How can a small protein grip a surface where greasy side chains and exposed backbone lie among charges of both signs? That is the problem posed by this site on Mutator protein from the Terrabacteria group, shown as a sequence that may be just one domain.

Target sequence: MKKTTLCYLIKDDSYLMLKRDKKTNDPNHSKYIGVGGKVEPCESVTECLLREVYEETGFKLTGYHYHGIVYFHSDTFESEEMHLFTSSEYLGTLKETIEGSFYYVNQSEVYELNLWEGDPIFLKAIEEKRPFFRLNLYYEKDKLISHQFLETHE

Starting minibinder, 85 residues: MVRELLEELAKKYGLKYDIEEDNNTRYYSLEDEDGNFAVIEFRRENGKPVVELFMYAKDDKKSKKLWNKLAKLLIKAVLEEEAEQ

This is the structural model for those sequences.
């Protein structure tokens, strides 16, 4: 199962969303997502977070919130352990990326975007200030079949 | 002063530096062209200094060694300057 990070950068009441619109064979094509990528072999989750945000946006994080881990189970795509973050504390100026186009989208309007069907589940968990969570998402192709929050012990 | 140390390190190692301030927090940063960077955050909480480090250095011996050294020097300088307050 590959490890990844995903970060929603926040400015005022808006998320910085990346529309994946620059590659035709991208599984995420036309979807809006956060900023992130694959954790490299000699890299911690936190190092990956800092690197991926810097590489994709030019921002140097000076704070973040670690909300949980999302486990993607798919009949089509490789299973994924996604480490989920938000941040409103960063330095620098937003730069262009080859991955797509950036948009600041008000948090109340993000659910109207073309998201992966499971993304609203963990976005709502973040907004409800749920304690650190572990979430299973079960997909068939691009369709969310079911989800399950795992129980936290102690 | 911390500014003078930043300028010296940036010149010595060919780095970019910046100093930013937002409300009660001050940020000191260094970065190179290879994607390595360090940010030292300083603030006061209930009158006490708080220093935090946010850093990425590529997984090679030279990068790790240099960037750890840079971070240590900056943290020490920030703490020493603020201790005279």
């Amino acid at each position: 199962m590959k490890k990844t990070t995903l970060c929603y950068l926040i400015k005022d009441d808006s998320y910085l969303m990346l529309k994946r619109d620059k590659k035709t064979n991208d599984p995420n094509h036309s979807k809006y997502i956060g900023v992130g990528g694959k954790v490299e072999p000699c890299e911690s989750v936190t190092e990956c977070l800092l690197r991926e945000v810097y590489e994709e946006t030019g921002f140097k994080l000076t704070g973040y919130h670690y909300h949980g881990i999302v486990y993607f189970h798919s009949d089509t795509f490789e299973s994924e352990e996604m480490h989920l973050f938000t941040s409103s504390e960063y330095l620098g100026t937003l730069k262009e990326t080859i991955e797509g186009s950036f948009y600041y989208v008000n948090q109340s309007e993000v659910y109207e975007l073309n998201l992966w069907e499971g993304d609203p589940i963990f976005l709502k968990a973040i907004e409800e200030k749920r304690p650190f969570f572990r979430l299973n998402l079960y997909y068939e192709k691009d369709k969310l079949i079911s989800h399950q929050f795992l129980e936290t012990h102690e | 002063m911390v500014r003078e140390l930043l300028e010296e390190l940036a010149k010595k190692y060919g780095l970019k530096y910046d100093i930013e301030e937002d409300n009660n927090t001050r940020y000191y940063s260094l970065e190179d062209e290879d994607g390595n960077f360090a940010v030292i955050e300083f603030r006061r909480e209930n009158g006490k200094p708080v220093v935090e480090l946010f850093m990425y250095a590529k997984d090679d011996k030279k990068s790790k060694k240099l960037w750890n050294k840079l971070a240590k020097l900056l943290i020490k300088a920030v703490l020493e300057e603020e201790a005279e307050q």

Nothing here is measured in a laboratory: the structures are computed, and each effect is judged from the predicted interface. Each substitution is made in the working design, the best so far, and compared with it.

## Design 1

Q: What does D59K, a charge reversal in a binder loop, do?

A: Predicted affinity rises. Asp59 rests against target Cys42, whereas Lys59 forms a salt bridge with target Glu47, which binder Lys64 gives up. A positive charge probably suits this acidic neighbourhood better. D59K is carried forward.

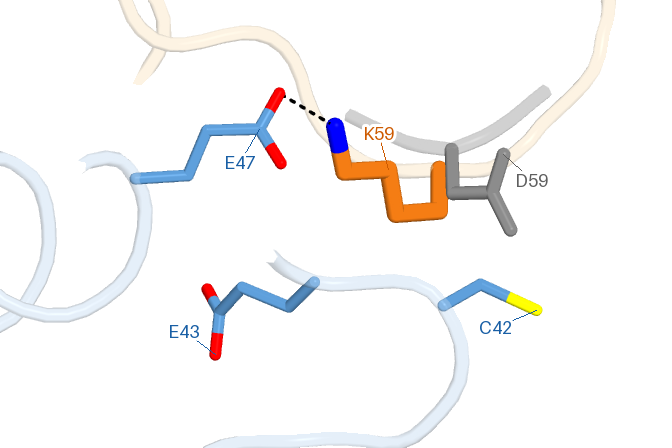
D59K, with the old side chain gray, the new one orange, and target Cys42, Glu43 and Glu47 blue. Throughout, dashed lines are the polar contacts of just the one model drawn; the text counts only contacts that most of the models share.

## Design 2

Q: What happens when F54N puts a small amide on the binder's fourth strand?

A: Predicted affinity falls sharply. Phe54 lies against the target loop at Leu61, Thr62 and Gly63. With asparagine the binder cannot be placed reliably, which suggests that the ring anchors it.

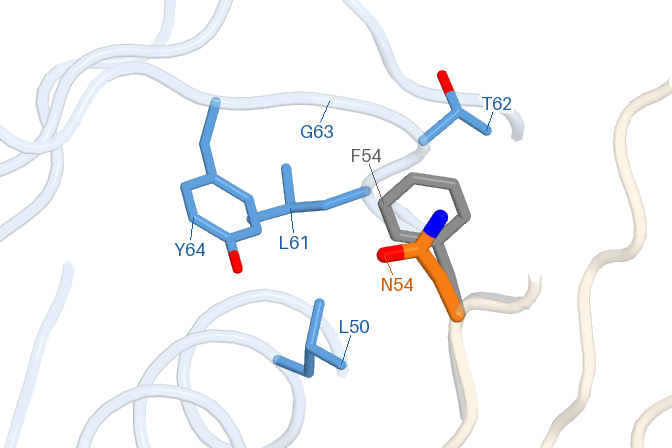
F54N beside target Leu50, Leu61, Thr62 and Gly63.

## Design 3

Q: Y56F removes a hydroxyl from the same strand. What follows?

A: The modelled interaction gets weaker. Either ring sits against target Glu47 and Arg51, and binder Lys59 gains a hydrogen bond to the backbone of target Cys42. The hydroxyl seems useful, though these contacts do not show why.

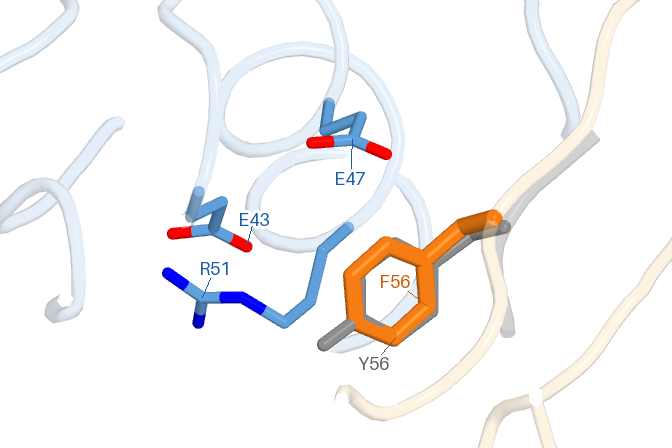
Y56F with target Glu43, Glu47 and Arg51.

## Design 4

Q: How does V39F, a larger hydrophobic residue on the third strand, fare?

A: It is expected to reduce affinity greatly. Val39 nestles against target Lys60 and Leu91, while phenylalanine leaves no dependable model of the complex. There is probably too little room for a ring.

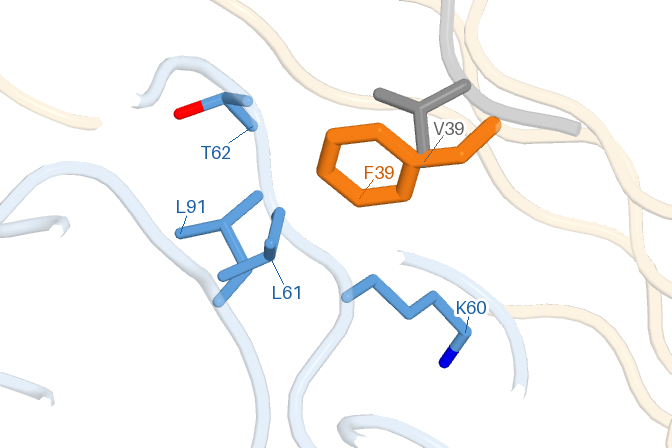
V39F near target Lys60, Leu61, Thr62 and Leu91.

## Design 5

Q: What comes of T25G, which removes a side chain from the second strand?

A: Predicted affinity increases. Neither threonine nor glycine touches the target consistently, so contacts offer no explanation; glycine may let the adjoining binder loop settle differently. T25G joins the working design.

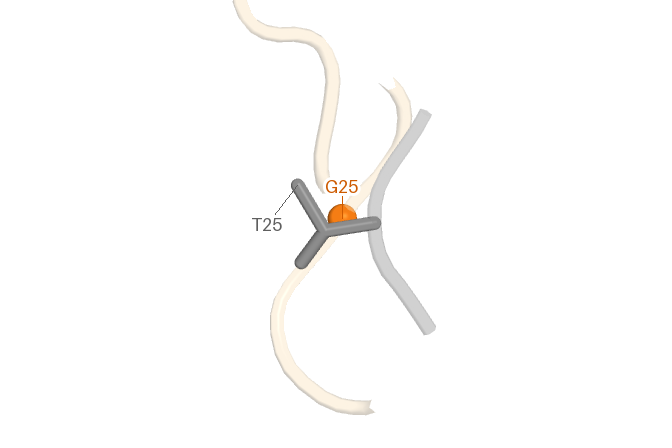
T25G, with no target residue close enough to draw.

## Design 6

Q: Further along that strand, what does S29Y do?

A: The modelled interaction gets much weaker. Ser29 only grazes target Lys60, while tyrosine presses against both Lys60 and Leu91 of the target. The added contact may come at the price of crowding.

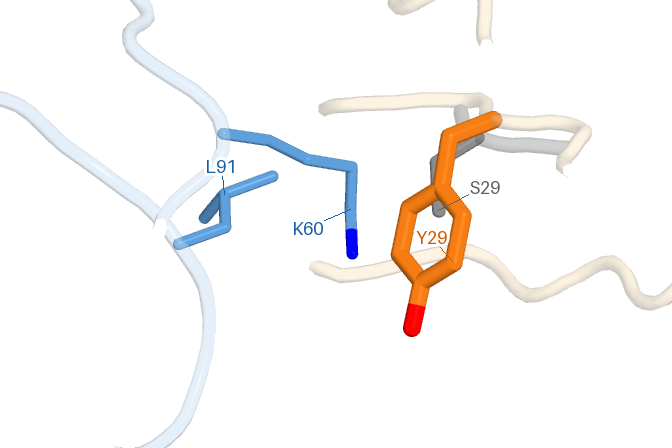
S29Y beside target Lys60 and Leu91.

## Design 7

Q: And S29D, an acid at the same position?

A: This substitution is expected to enhance affinity. Where serine hardly reaches target Lys60, Asp29 lies against it and forms a salt bridge, and binder Glu31 now rests on that lysine too. The new polar pairing is the likely benefit. S29D is kept.

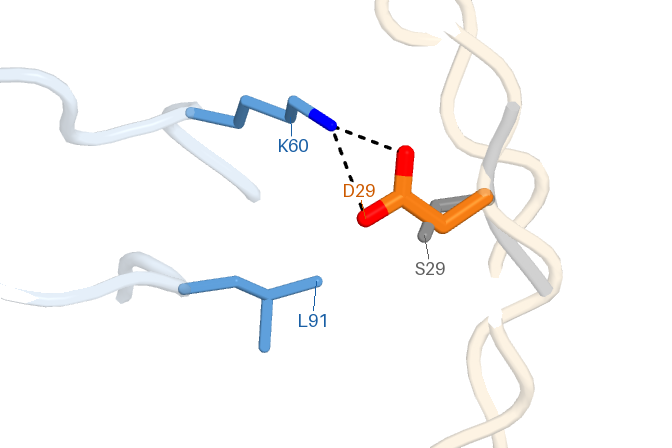
S29D with target Lys60 and Leu91.

## Design 8

Q: N24K adds a positive charge to a binder loop. What is the effect?

A: The modelled interaction gets stronger. Asn24 has no lasting partner on the target. Lys24 lies along target Glu89, forms a salt bridge with it, and hydrogen-bonds to the backbone of target Thr62. Both reach and charge plausibly help, and N24K is carried forward.

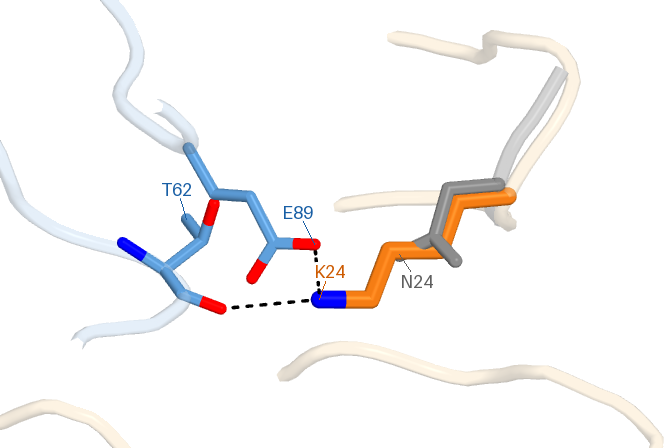
N24K with target Thr62 and Glu89.

## Design 9

Q: What happens when F54I trades the aromatic ring for a branched hydrocarbon?

A: Predicted affinity decreases steeply. On the target, isoleucine keeps Thr62 and picks up Leu50, but leaves Leu61 and Gly63. Binder Lys24 loses its backbone hydrogen bond, although binder Tyr56 gains a hydrogen bond to target Glu43. Hydrophobicity alone appears insufficient here.

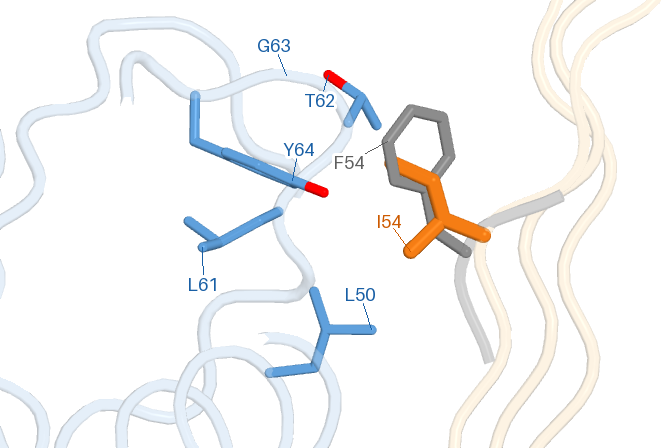
F54I among target Leu50, Leu61, Thr62 and Gly63.

## Design 10

Q: How does K59V, a short uncharged side chain in the loop, compare?

A: Predicted affinity falls a long way. Valine touches target Cys42 and Glu43, as Lys59 now does, but cannot form the salt bridge with target Glu47. Binder Lys64 resumes that pairing, apparently a poor replacement.

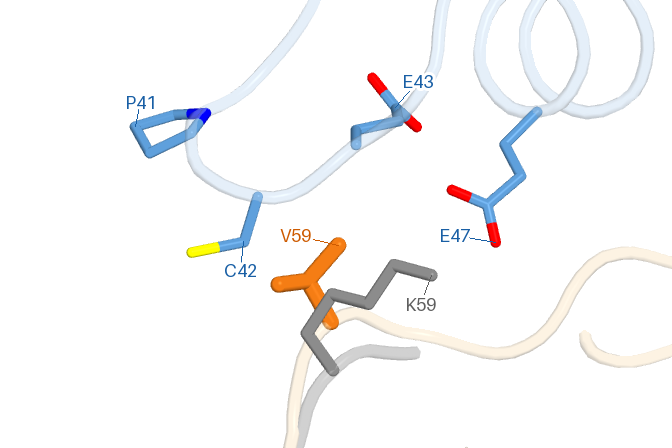
K59V near target Pro41, Cys42, Glu43 and Glu47.

## Design 11

Q: F54Y adds a hydroxyl to the ring. What results?

A: The modelled interaction becomes far weaker. The binder shifts position, and Tyr54 finds no stable contact to replace those with target Leu61, Thr62 and Gly63. The original fit probably cannot accommodate the hydroxyl.

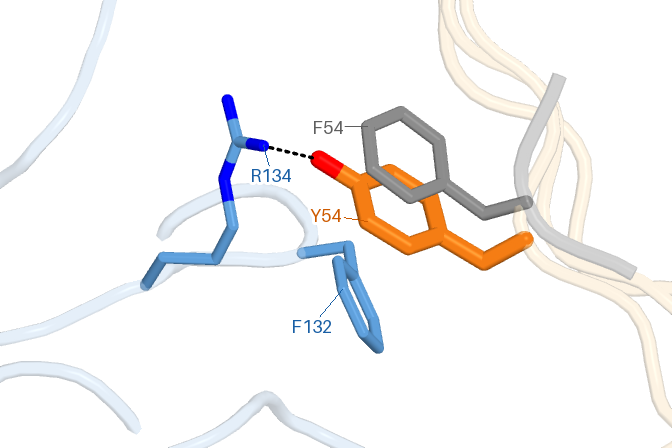
F54Y, with the old binder laid onto the new pose, near target Phe132 and Arg134.

## Design 12

Q: What does D29Y, exchanging the acid for a ring, do?

A: Predicted affinity decreases greatly. Tyrosine touches target Lys60 and Leu91, but the aspartate's salt bridge is gone. Binder Glu31 no longer rests against that lysine, nor binder Val39 against that leucine. Again, tyrosine seems to add bulk without a polar bond.

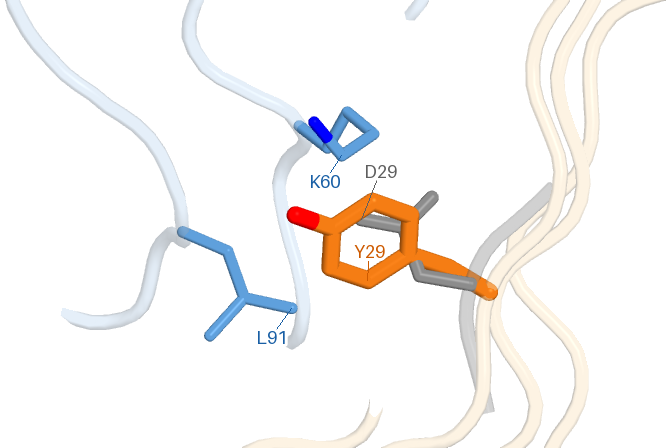
D29Y beside target Lys60 and Leu91.

## Design 13

Q: What about D29Q, a neutral amide there?

A: Predicted affinity stays about level. Gln29 replaces the salt bridge with a hydrogen bond to target Lys60 and reaches target Leu91. Binder Glu31 and Val39 lose the same packing as with tyrosine, so those losses alone cannot explain tyrosine's result. A polar bond to the lysine, charged or neutral, seems to be what counts. Asp29 stays.

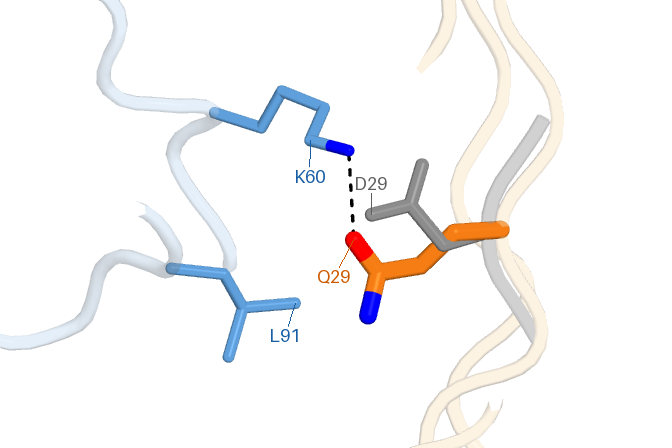
D29Q with target Lys60 and Leu91.

## Design 14

Q: On the first strand, what is the effect of E20T?

A: It is expected to reduce affinity substantially. Both side chains merely brush target Leu91, though binder Asp29 loses its packing against target Lys60. These contacts do not account for so large an effect.

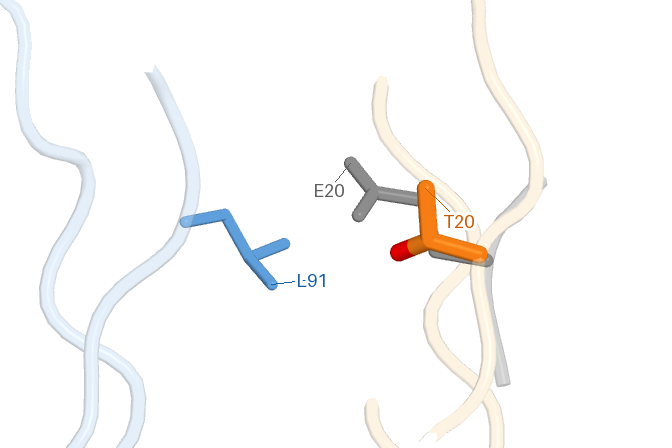
E20T near target Leu91.

## Design 15

Q: How does F54H, a smaller and more polar ring, fare?

A: Predicted affinity falls. Histidine keeps target Thr62 but loses target Leu61 and Gly63, and binder Lys24 loses its backbone hydrogen bond. The cost is milder than with asparagine, isoleucine or tyrosine, perhaps because a compact flat ring best imitates phenylalanine.

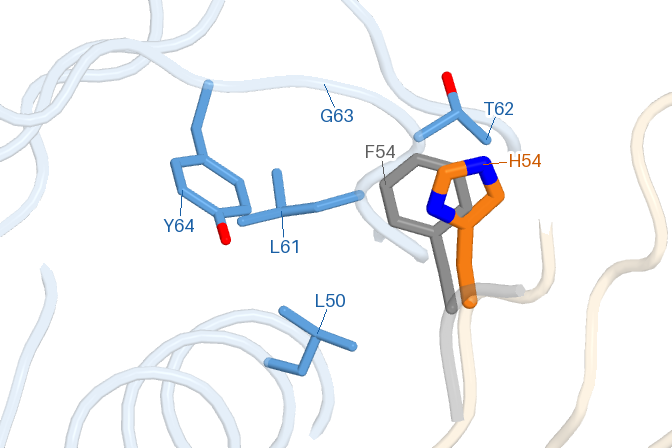
F54H among target Leu50, Leu61, Thr62 and Gly63.

## Design 16

Q: Y56T offers a hydroxyl on a short side chain. What happens?

A: The modelled interaction gets much weaker. Threonine retains target Arg51 but loses target Glu47. Binder Lys59 also loses its salt bridge, and binder Phe54 parts from target Gly63. A hydroxyl without the ring's reach appears inadequate.

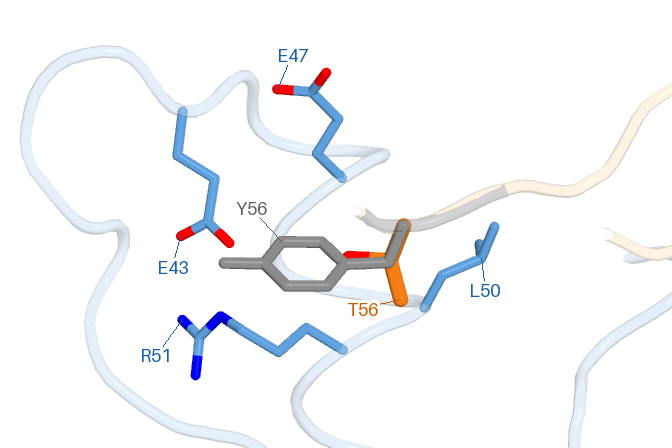
Y56T with target Glu43, Glu47, Leu50 and Arg51.

## Design 17

Q: What follows when E31V removes an acid from the second strand?

A: Predicted affinity is essentially unchanged. Valine still lies against target Lys60, but gives up the salt bridge to it and a hydrogen bond to target Tyr54. Those bonds seem dispensable, possibly because binder Asp29 already pairs with the lysine. The working design keeps Glu31.

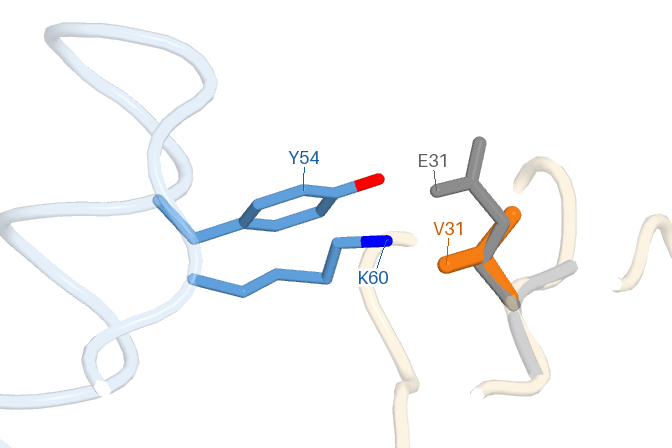
E31V beside target Tyr54 and Lys60.

## Design 18

Q: What does Y56L, an aliphatic side chain in place of the ring, do?

A: Predicted affinity decreases sharply. Leucine touches target Arg51 but, unlike tyrosine, misses target Glu47, and binder Lys24 loses its backbone hydrogen bond. Spanning both of these helix residues seems to take an aromatic ring.

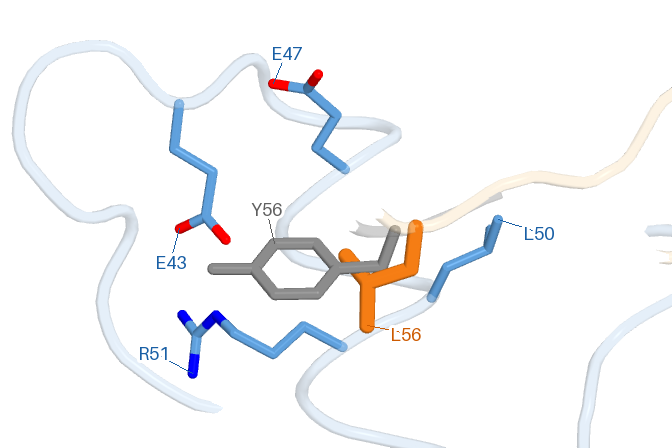
Y56L with target Glu43, Glu47, Leu50 and Arg51.

## What this target wants

The best design of the series carries N24K+T25G+S29D+D59K. Its predicted affinity is far above that of the start, and its interface is modelled with confidence.

Final sequence: MVRELLEELAKKYGLKYDIEEDNKGRYYDLEDEDGNFAVIEFRRENGKPVVELFMYAKKDKKSKKLWNKLAKLLIKAVLEEEAEQ

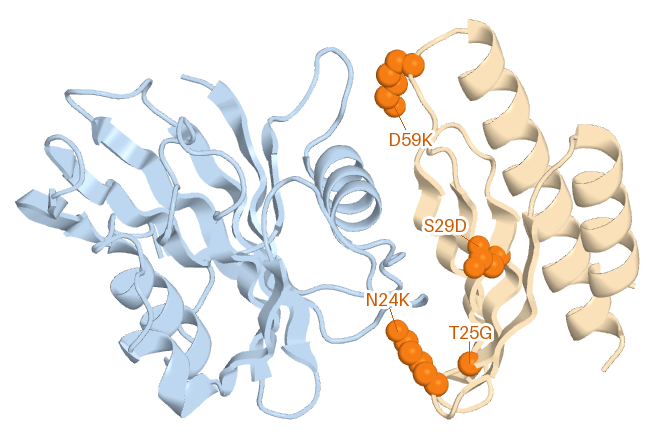
The whole final complex, with the target pale blue, the binder pale orange and the side chains that differ from the start as orange spheres.

The predictions favor an aromatic centre on the binder: Phe54, flat and nonpolar, against the target loop from Leu61 to Gly63, and Tyr56, hydroxyl included, across target Glu47 and Arg51. Nearby, compact binder Val39 is preferred to phenylalanine. Binder Tyr27 and Phe37 also lie against the target, but their importance is untested.

Around this centre, the predictions favor complementary polar groups: binder Lys59 for target Glu47, binder Lys24 for target Glu89, and aspartate or glutamine at binder position 29 for target Lys60. Elsewhere on the binder, Gly25 and Glu20 are each preferred to threonine for unclear reasons, while position 31 tolerates valine.

The binder changes to avoid, by these predictions, are replacing Phe54 or Tyr56, removing the positive charge at 59, and putting large rings at 29 or 39.